# Designing a minibinder against bacterial ribonuclease P protein

A surface that mixes positively charged side chains with exposed hydrophobic ones poses a chemical problem: a binder has to cover the oily parts without stranding charges away from water or a partner. Here that surface belongs to the protein component of bacterial ribonuclease P, and the binder is a helical protein of 76 residues. All structures, and all verdicts on whether a change helps binding, come from computation rather than measurement.

Target: MEEKNSRSFPREQRMCTANDFSRMRKSRAKVHGQTLTYVRCPNQIQQTRLGIIVTRKTGNAVIRNRWKRVLRDFFRCHKDLFTTDMDHLWIVKPSHKGEPPLKTRNEMQLLLQKIQ

Starting binder: DDEEEEEDDMEELFALFMEVGGPEIEQLFDAFMKYVSKVNKRPDLSKKDRRAKRIKAMLLVIPILMEEYEAKQAAQ

The two are predicted to dock like this:
Amino acid sequence: MEEKNSRSFPREQRMCTANDFSRMRKSRAKVHGQTLTYVRCPNQIQQTRLGIIVTRKTGNAVIRNRWKRVLRDFFRCHKDLFTTDMDHLWIVKPSHKGEPPLKTRNEMQLLLQKIQ
Amino acid sequence: DDEEEEEDDMEELFALFMEVGGPEIEQLFDAFMKYVSKVNKRPDLSKKDRRAKRIKAMLLVIPILMEEYEAKQAAQ
Repeated sequence: MEEKNSRSFPREQRMCTANDFSRMRKSRAKVHGQTLTYVRCPNQIQQTRLGIIVTRKTGNAVIRNRWKRVLRDFFRCHKDLFTTDMDHLWIVKPSHKGEPPLKTRNEMQLLLQKIQ
Repeated sequence: DDEEEEEDDMEELFALFMEVGGPEIEQLFDAFMKYVSKVNKRPDLSKKDRRAKRIKAMLLVIPILMEEYEAKQAAQ
């Protein structure tokens, strides 16, 4: 299950290289929500990839891992909402402190709808 | 570890650069990216020394961006 799911799902990567940043910064496909910013950008490898940024300003490792779990789960369960062959980046806004709000998944859906 | 710390600092920098804008911020972004590119091409520096220079540059830029971000939040 784990190995097969890893090969069947888009790969998660830390999008933290200078090249990743340059591409994402220049993207016109960016939307801001209350707690999240979402950016997507074509990539040259024709793979659908997920990036998640939760900085130390948001909270300790437990809080950051809860954010990552919510965002990863949404991506896995709603892959039809994500344009294929693109990098998809979710950023928890540096101003937000604490755990994901209960309506985090609703915010993700609204942002994905808004960017379309 | 030093590689993980660099990745954490770079992510913080990216998050802040995605939230702030304007002509001065674009100039800062371009200057930072140019500096990193030059550091990466230094054949006289070890891998460890290149990483140290990149981290130092990020730690100088992050407070500047954080101040701008906080000013933007206070104006809302």

Changes always refer to the binder. Each variant is made from the running best, initially the starting design, and compared with it.

## The acidic end of helix 1 and the periphery

Problem: Binder Glu7, in helix 1, touches target Cys16 and forms a salt bridge with target Arg14. What does E7R do?

Solution: The change is predicted to be neutral and is not kept. The new arginine puts like charges close together, and binder Glu11 also loses its bridge to target Arg14. These exposed pairings may contribute little because water screens them.

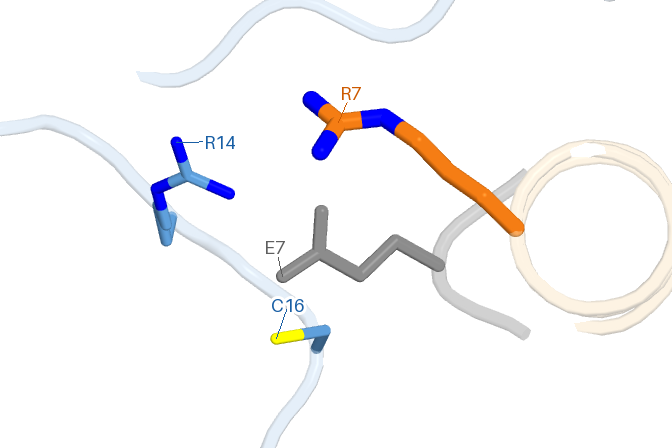
E7R beside target Arg14 and Cys16, with the old side chain gray, the new one orange and target residues blue. Each close-up shows one of several predicted models, with close polar atoms joined by dashes; only those that persist from model to model count as bonds in the text.

Problem: Binder Ile62, in helix 3, has no steady target contact. Does I62V matter?

Solution: Predicted binding stays about the same, and the running best stands. Valine also makes no steady contact, so losing a methyl group here probably costs little.

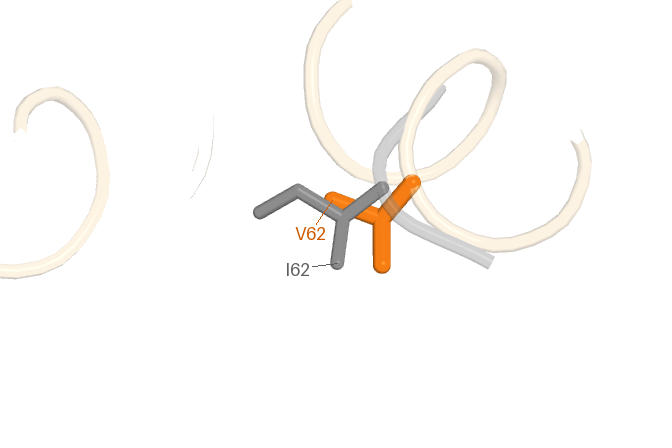
I62V, with no target residue close enough to draw.

Problem: In helix 1, Asp9 pairs with target Arg56, Glu11 contacts target Arg14 and Ile53, Phe17 lies against target Phe21 and Arg25, and Glu19 hydrogen-bonds to target His32 and Thr37. How do D9Y, E11L, F17Y and E19L fare together?

Solution: The variant is predicted to weaken binding and is dropped. Both leucines find hydrophobic partners and Tyr17 hydrogen-bonds to target Arg25, but Tyr9 only grazes target Arg56. The loss of acidic groups facing a basic target may outweigh the gains, though no single change can be blamed.

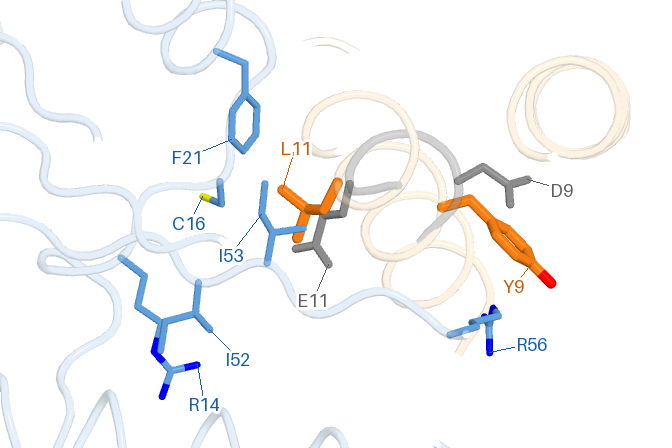
E11L and D9Y near target Arg14, Phe21, Ile53 and Arg56.

Problem: Binder Lys41, in helix 2, lacks a steady target partner. What follows from K41A?

Solution: A neutral result is predicted, so lysine stays. Alanine has no steady partner either, which suggests that this charge matters little to the interface.

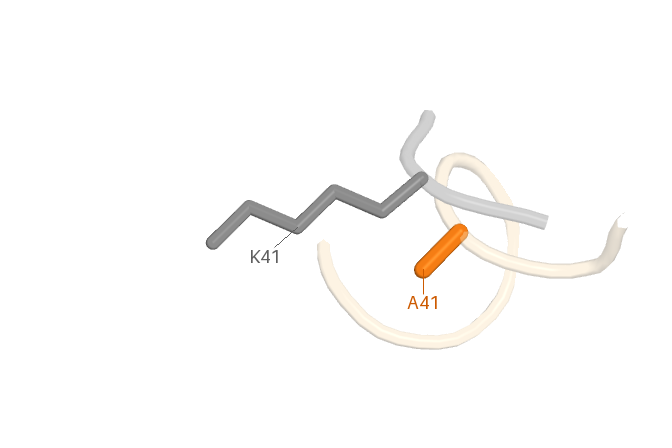
K41A, with no target residue within drawing range.

## The middle of helix 1 and its neighbors

Problem: Binder Phe14, in helix 1, touches target Cys16 and Phe21. In helix 2, Glu26 pairs with target Arg25, and Phe29 contacts target Phe21 and Arg25. Gln73, in helix 3, brushes target Ser95. What comes of F14L, E26P, F29L and Q73D?

Solution: The combination is predicted to be strongly deleterious and is discarded. No reliable bound arrangement emerges. Removing aromatic rings around target Phe21 could be responsible, as could placing proline in a helix.

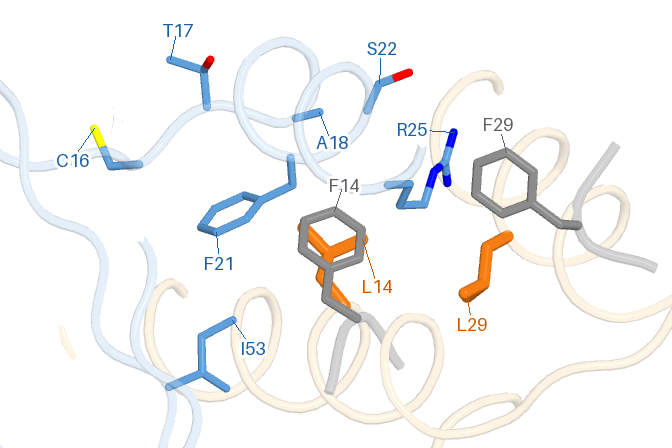
F14L and F29L near target Cys16, Ala18, Phe21 and Arg25.

Problem: Binder Glu11 forms a salt bridge with target Arg14 and rests against target Ile53. What is the effect of E11D?

Solution: Binding is predicted to hold steady, and the change is not adopted. The shorter aspartate still touches target Ile53, but both it and binder Glu7 lose the bridge to target Arg14. Again, those pairings appear dispensable.

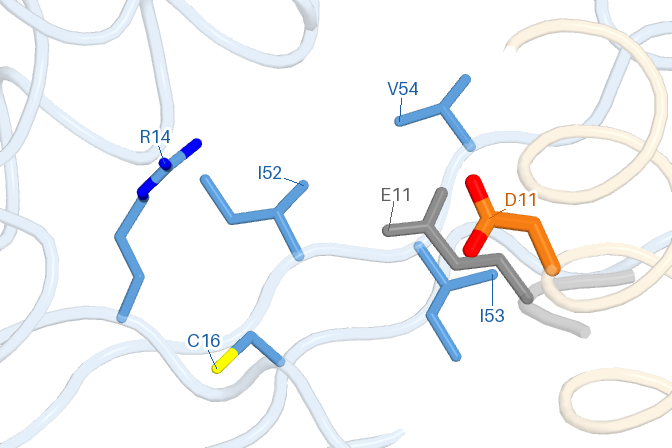
E11D beside target Arg14 and Ile53.

Problem: Binder Phe17 lies against target Phe21 and Arg25, with a backbone hydrogen bond to the latter. How does F17M compare?

Solution: It is inferior by the score, so phenylalanine stays. Methionine still meets target Arg25 but loses the hydrogen bond and the contact with target Phe21. In this design, the ring may help cover that aromatic side chain.

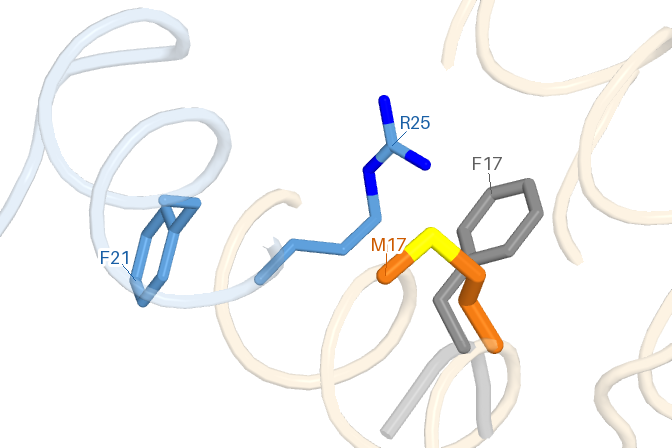
F17M beside target Phe21 and Arg25.

Problem: Binder Ala15, in helix 1, lightly touches target Ile53, Thr55, Ile91 and Pro94. What happens with A15L?

Solution: Predicted binding weakens sharply, and the variant is dropped. The complex can no longer be modelled with confidence. Light contact with several neighbors probably signals a tight space, where leucine would hold the helix off the target.

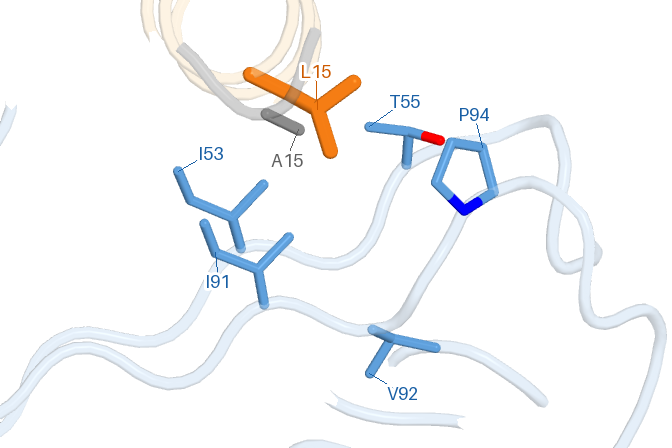
A15L among target Ile53, Thr55, Ile91 and Pro94.

Problem: Binder Glu7 and Phe14 both touch target Cys16 and meet target Arg14 and Phe21, respectively. Binder Glu19 bonds to target His32 and Thr37, while Gly21, in a binder loop, skims target Arg25. What do E7Q, F14Y, E19I and G21S do?

Solution: Together they are predicted to be deleterious, and none is kept. Gln7 and Ser21 have no steady partners, Tyr14 touches target Ala18 and Phe21, and Ile19 meets target Pro94. Lost hydrogen bonds at position 19 or the added hydroxyl at 14 could each contribute.

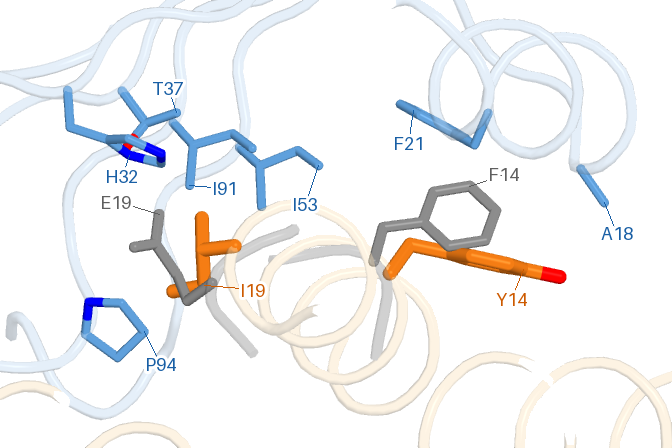
F14Y and E19I near target Ala18, Phe21, His32, Thr37 and Pro94.

Problem: Binder Leu13, in helix 1, has no steady target contact, and Glu19 bonds to target His32 and Thr37. In helix 2, Ile25 grazes target Arg25 and Glu26 pairs with it. How do L13F, E19L, I25M and E26L fare?

Solution: The variant is far inferior by the score and is set aside. Leu19 settles against target Thr37, Ile91 and Pro94, but Phe13 finds no partner, and Met25 and Leu26 only brush target Arg25. The added hydrophobic contact plausibly fails to repay the lost polar bonds.

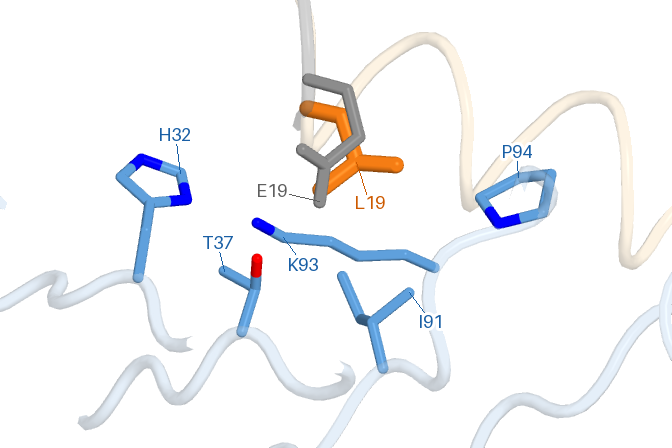
E19L near target His32, Thr37, Ile91 and Pro94.

Problem: Binder Ala15 sits near target Ile53 and Pro94, Glu19 bonds to target His32 and Thr37, and Phe29 contacts target Phe21 and Arg25. Tyr69, in helix 3, touches target Pro94 and hydrogen-bonds to target Ser95. What results from A15H, E19D, F29L and Y69F?

Solution: A large loss of binding is predicted, and the running best is unchanged. No dependable binding geometry is found. Crowding by histidine would fit the A15L result, although the other changes may contribute.

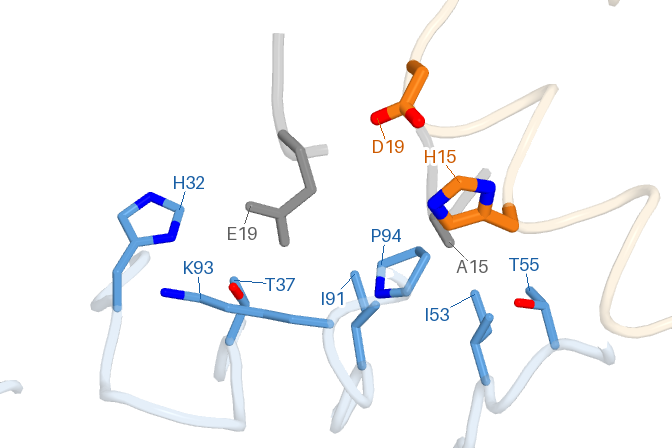
A15H and E19D near target His32, Thr37, Ile53, Ile91 and Pro94.

## The flanking helices and the target's sheet

Problem: In helix 2, Asp30 has no steady target contact and Met33 touches target Ala18. In helix 3, Met66 lies against target Lys57 and Gln73 brushes target Ser95. What do D30G, M33L, M66D and Q73M do?

Solution: They are predicted to strengthen binding, and this variant becomes the running best. Leu33 reaches target Ala18, Phe21 and Ser22, Asp66 forms a salt bridge with target Lys57, Met73 rests on target Ser95, and Gly30 grazes target Arg25. Broader packing and a matched charge are plausible reasons, but the credit cannot be divided.

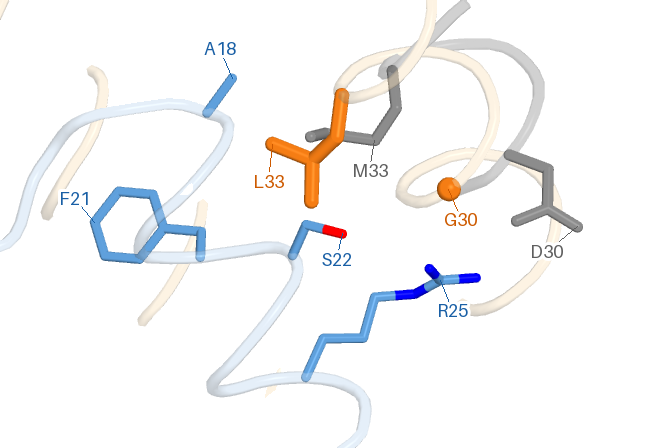
M33L and D30G near target Ala18, Phe21, Ser22 and Arg25.

Problem: Binder Met18, in helix 1, now lies against target Lys30 and Ile91, both in strands. What does M18A do?

Solution: The change is predicted to be highly deleterious, so methionine stays. Alanine makes only glancing contact with target His32 and Ile91. A long, flexible side chain seems necessary to fill the space above the sheet.

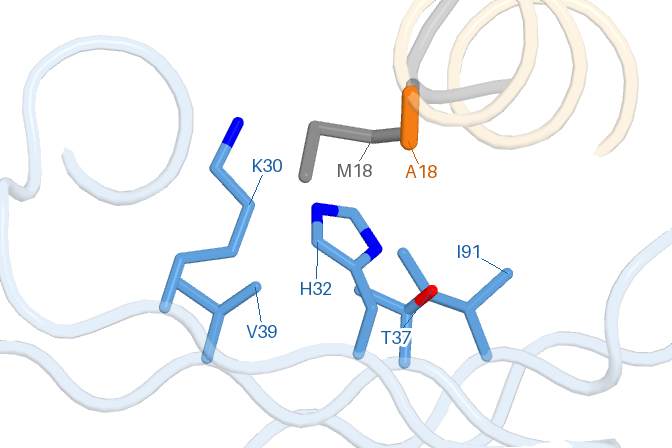
M18A near target Lys30, His32, Val39 and Ile91.

Problem: Binder Tyr69 now touches target Lys57 and Pro94, and hydrogen-bonds to target Lys97 and the backbone of Pro94. How does Y69F fare alone?

Solution: It is predicted to be beneficial and joins the running best. Phenylalanine gives up the hydrogen bonds but lies against target Lys57, Pro94 and Ser95. The ring may fit better without a hydroxyl that must shed water. Its earlier appearance in a poorly scoring combination says little about its own effect.

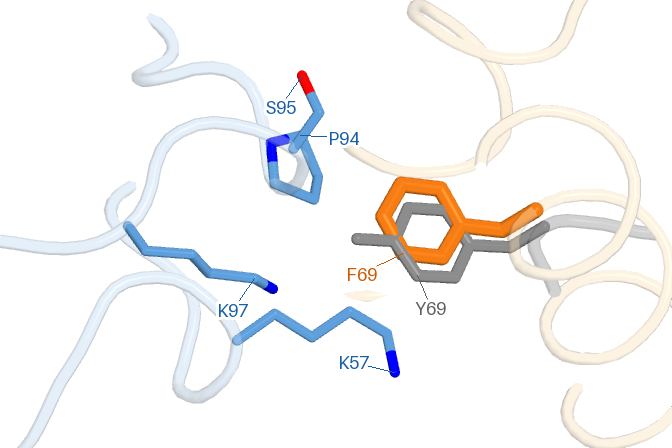
Y69F beside target Lys57, Pro94, Ser95 and Lys97.

## Around target Phe21 and Arg25

Problem: Binder Phe14 now nestles among target Phe21, Met24, Arg25, Leu89 and Ile91. What follows from F14N?

Solution: Binding is predicted to weaken greatly, and the change is rejected. Of those partners, asparagine keeps only Phe21. A small polar amide is probably a poor filler for this largely hydrophobic pocket.

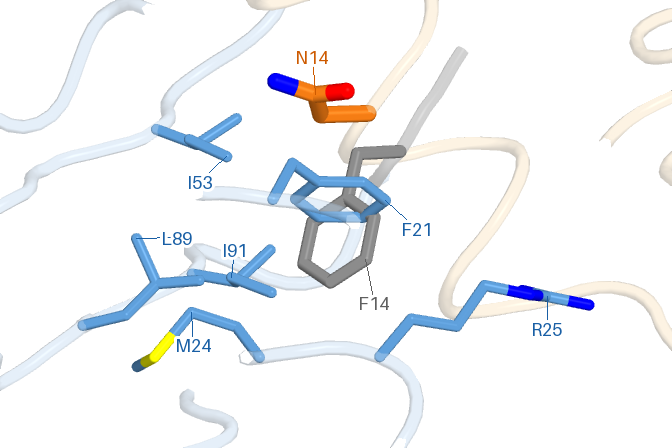
F14N among target Phe21, Met24, Arg25, Leu89 and Ile91.

Problem: Binder Glu26 forms a salt bridge with target Arg25. What is the effect of E26D?

Solution: The variant is far inferior by the score, so glutamate stays. Aspartate keeps the bridge, and the local contacts do not explain the loss. Elsewhere, binder Glu19 loses the hydrogen bonds it now makes to target Ser95, so the shorter side chain may shift the binder.

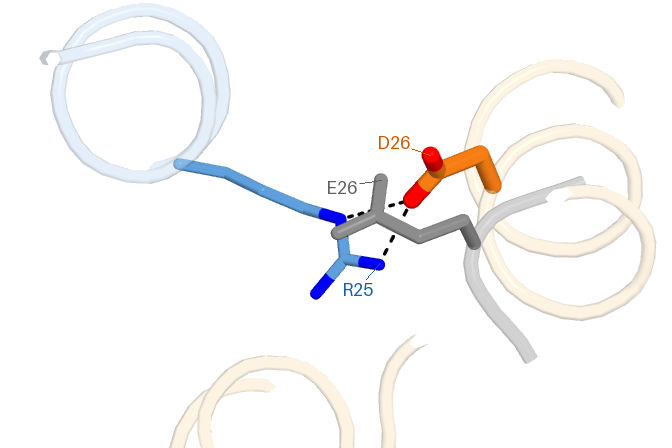
E26D beside target Arg25.

Problem: Binder Phe17 now rests only on target Arg25. What does F17M do in this setting?

Solution: This time the change is predicted to be neutral, and it is not kept. Methionine retains that contact, although binder Glu26 loses its salt bridge. The ring no longer touches target Phe21, which may explain why replacing it costs less than before.

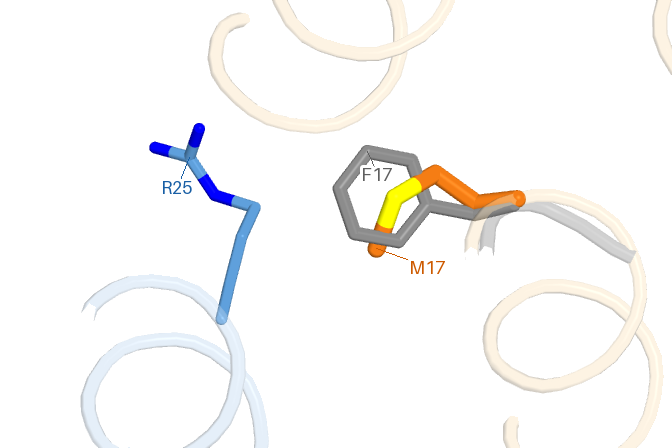
F17M beside target Arg25.

Problem: Binder Met18 contacts target Lys30 and Ile91, and Glu19 meets the target's Lys93–Ser95 loop. Binder Leu33 touches target Ala18, Phe21 and Ser22, and Asp66 pairs with target Lys57. How do M18L, E19A, L33I and D66N fare?

Solution: The set is predicted to be severely deleterious and is dropped. Leu18 hardly reaches its partners, Ala19 cannot bond to target Ser95 as glutamate does, Ile33 misses target Phe21, and Asn66 makes a hydrogen bond in place of the salt bridge. Several losses may add up.

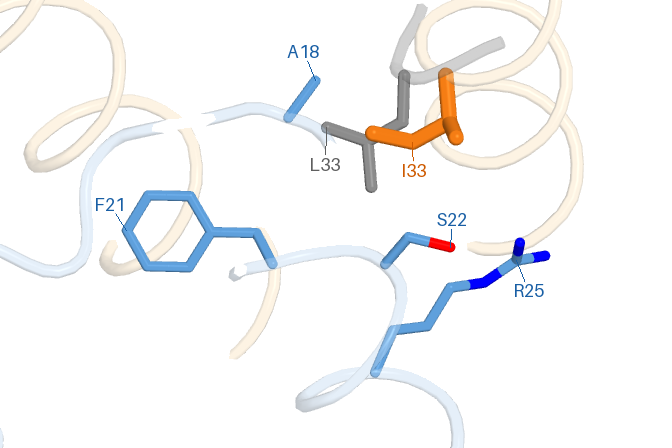
L33I near target Ala18, Phe21, Ser22 and Arg25.

Problem: Binder Phe17 lies against target Arg25. What does F17Y do alone?

Solution: Predicted binding is essentially unchanged, and the running best stands. Tyrosine makes the same contact, suggesting that this position has room for a hydroxyl but gains little from it.

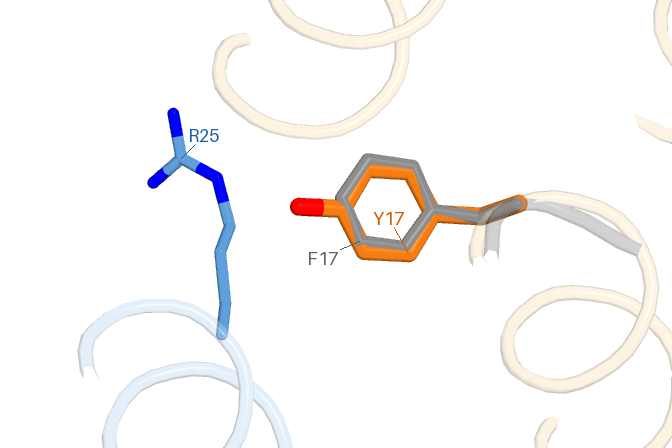
F17Y beside target Arg25.

## What this target wants

The best design overall carries D30G, M33L, M66D, Y69F and Q73M. It is far superior to the start by the score, and its interface is modelled with confidence.

Final binder: DDEEEEEDDMEELFALFMEVGGPEIEQLFGAFLKYVSKVNKRPDLSKKDRRAKRIKAMLLVIPILDEEFEAKMAAQ

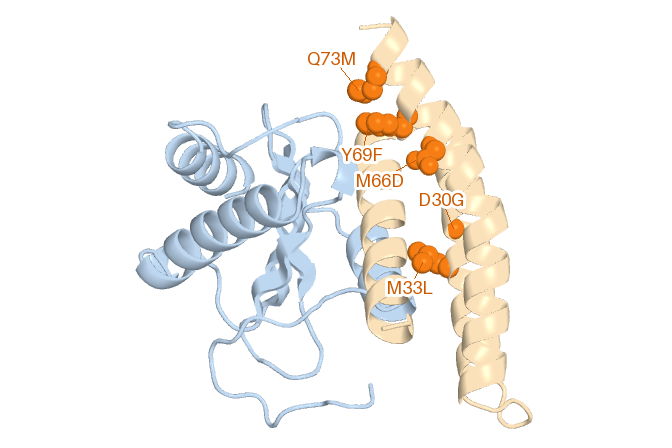
The final complex, with the target pale blue, the binder pale orange and side chains that differ from the start shown as orange spheres.

The predictions favor a hydrophobic center on binder helix 1: phenylalanine at 14 for the pocket around target Phe21, small alanine at 15, and long methionine at 18 reaching target Lys30 and Ile91. On the flanks they favor phenylalanine at 69 against target Pro94, and glutamate over aspartate at 26, opposite target Arg25.

Leucine at 33, aspartate at 66 and methionine at 73 are supported only as a group, together with glycine at 30. Glutamate at 19 also looks worth keeping, since every variant replacing it fares worse, though always alongside other changes.

The predictions tolerate individual changes at binder positions 7, 11, 41 and 62, and methionine or tyrosine at 17 in the final design. They disfavor added bulk at 15, a small polar residue at 14, and shortened side chains at 18 or 26.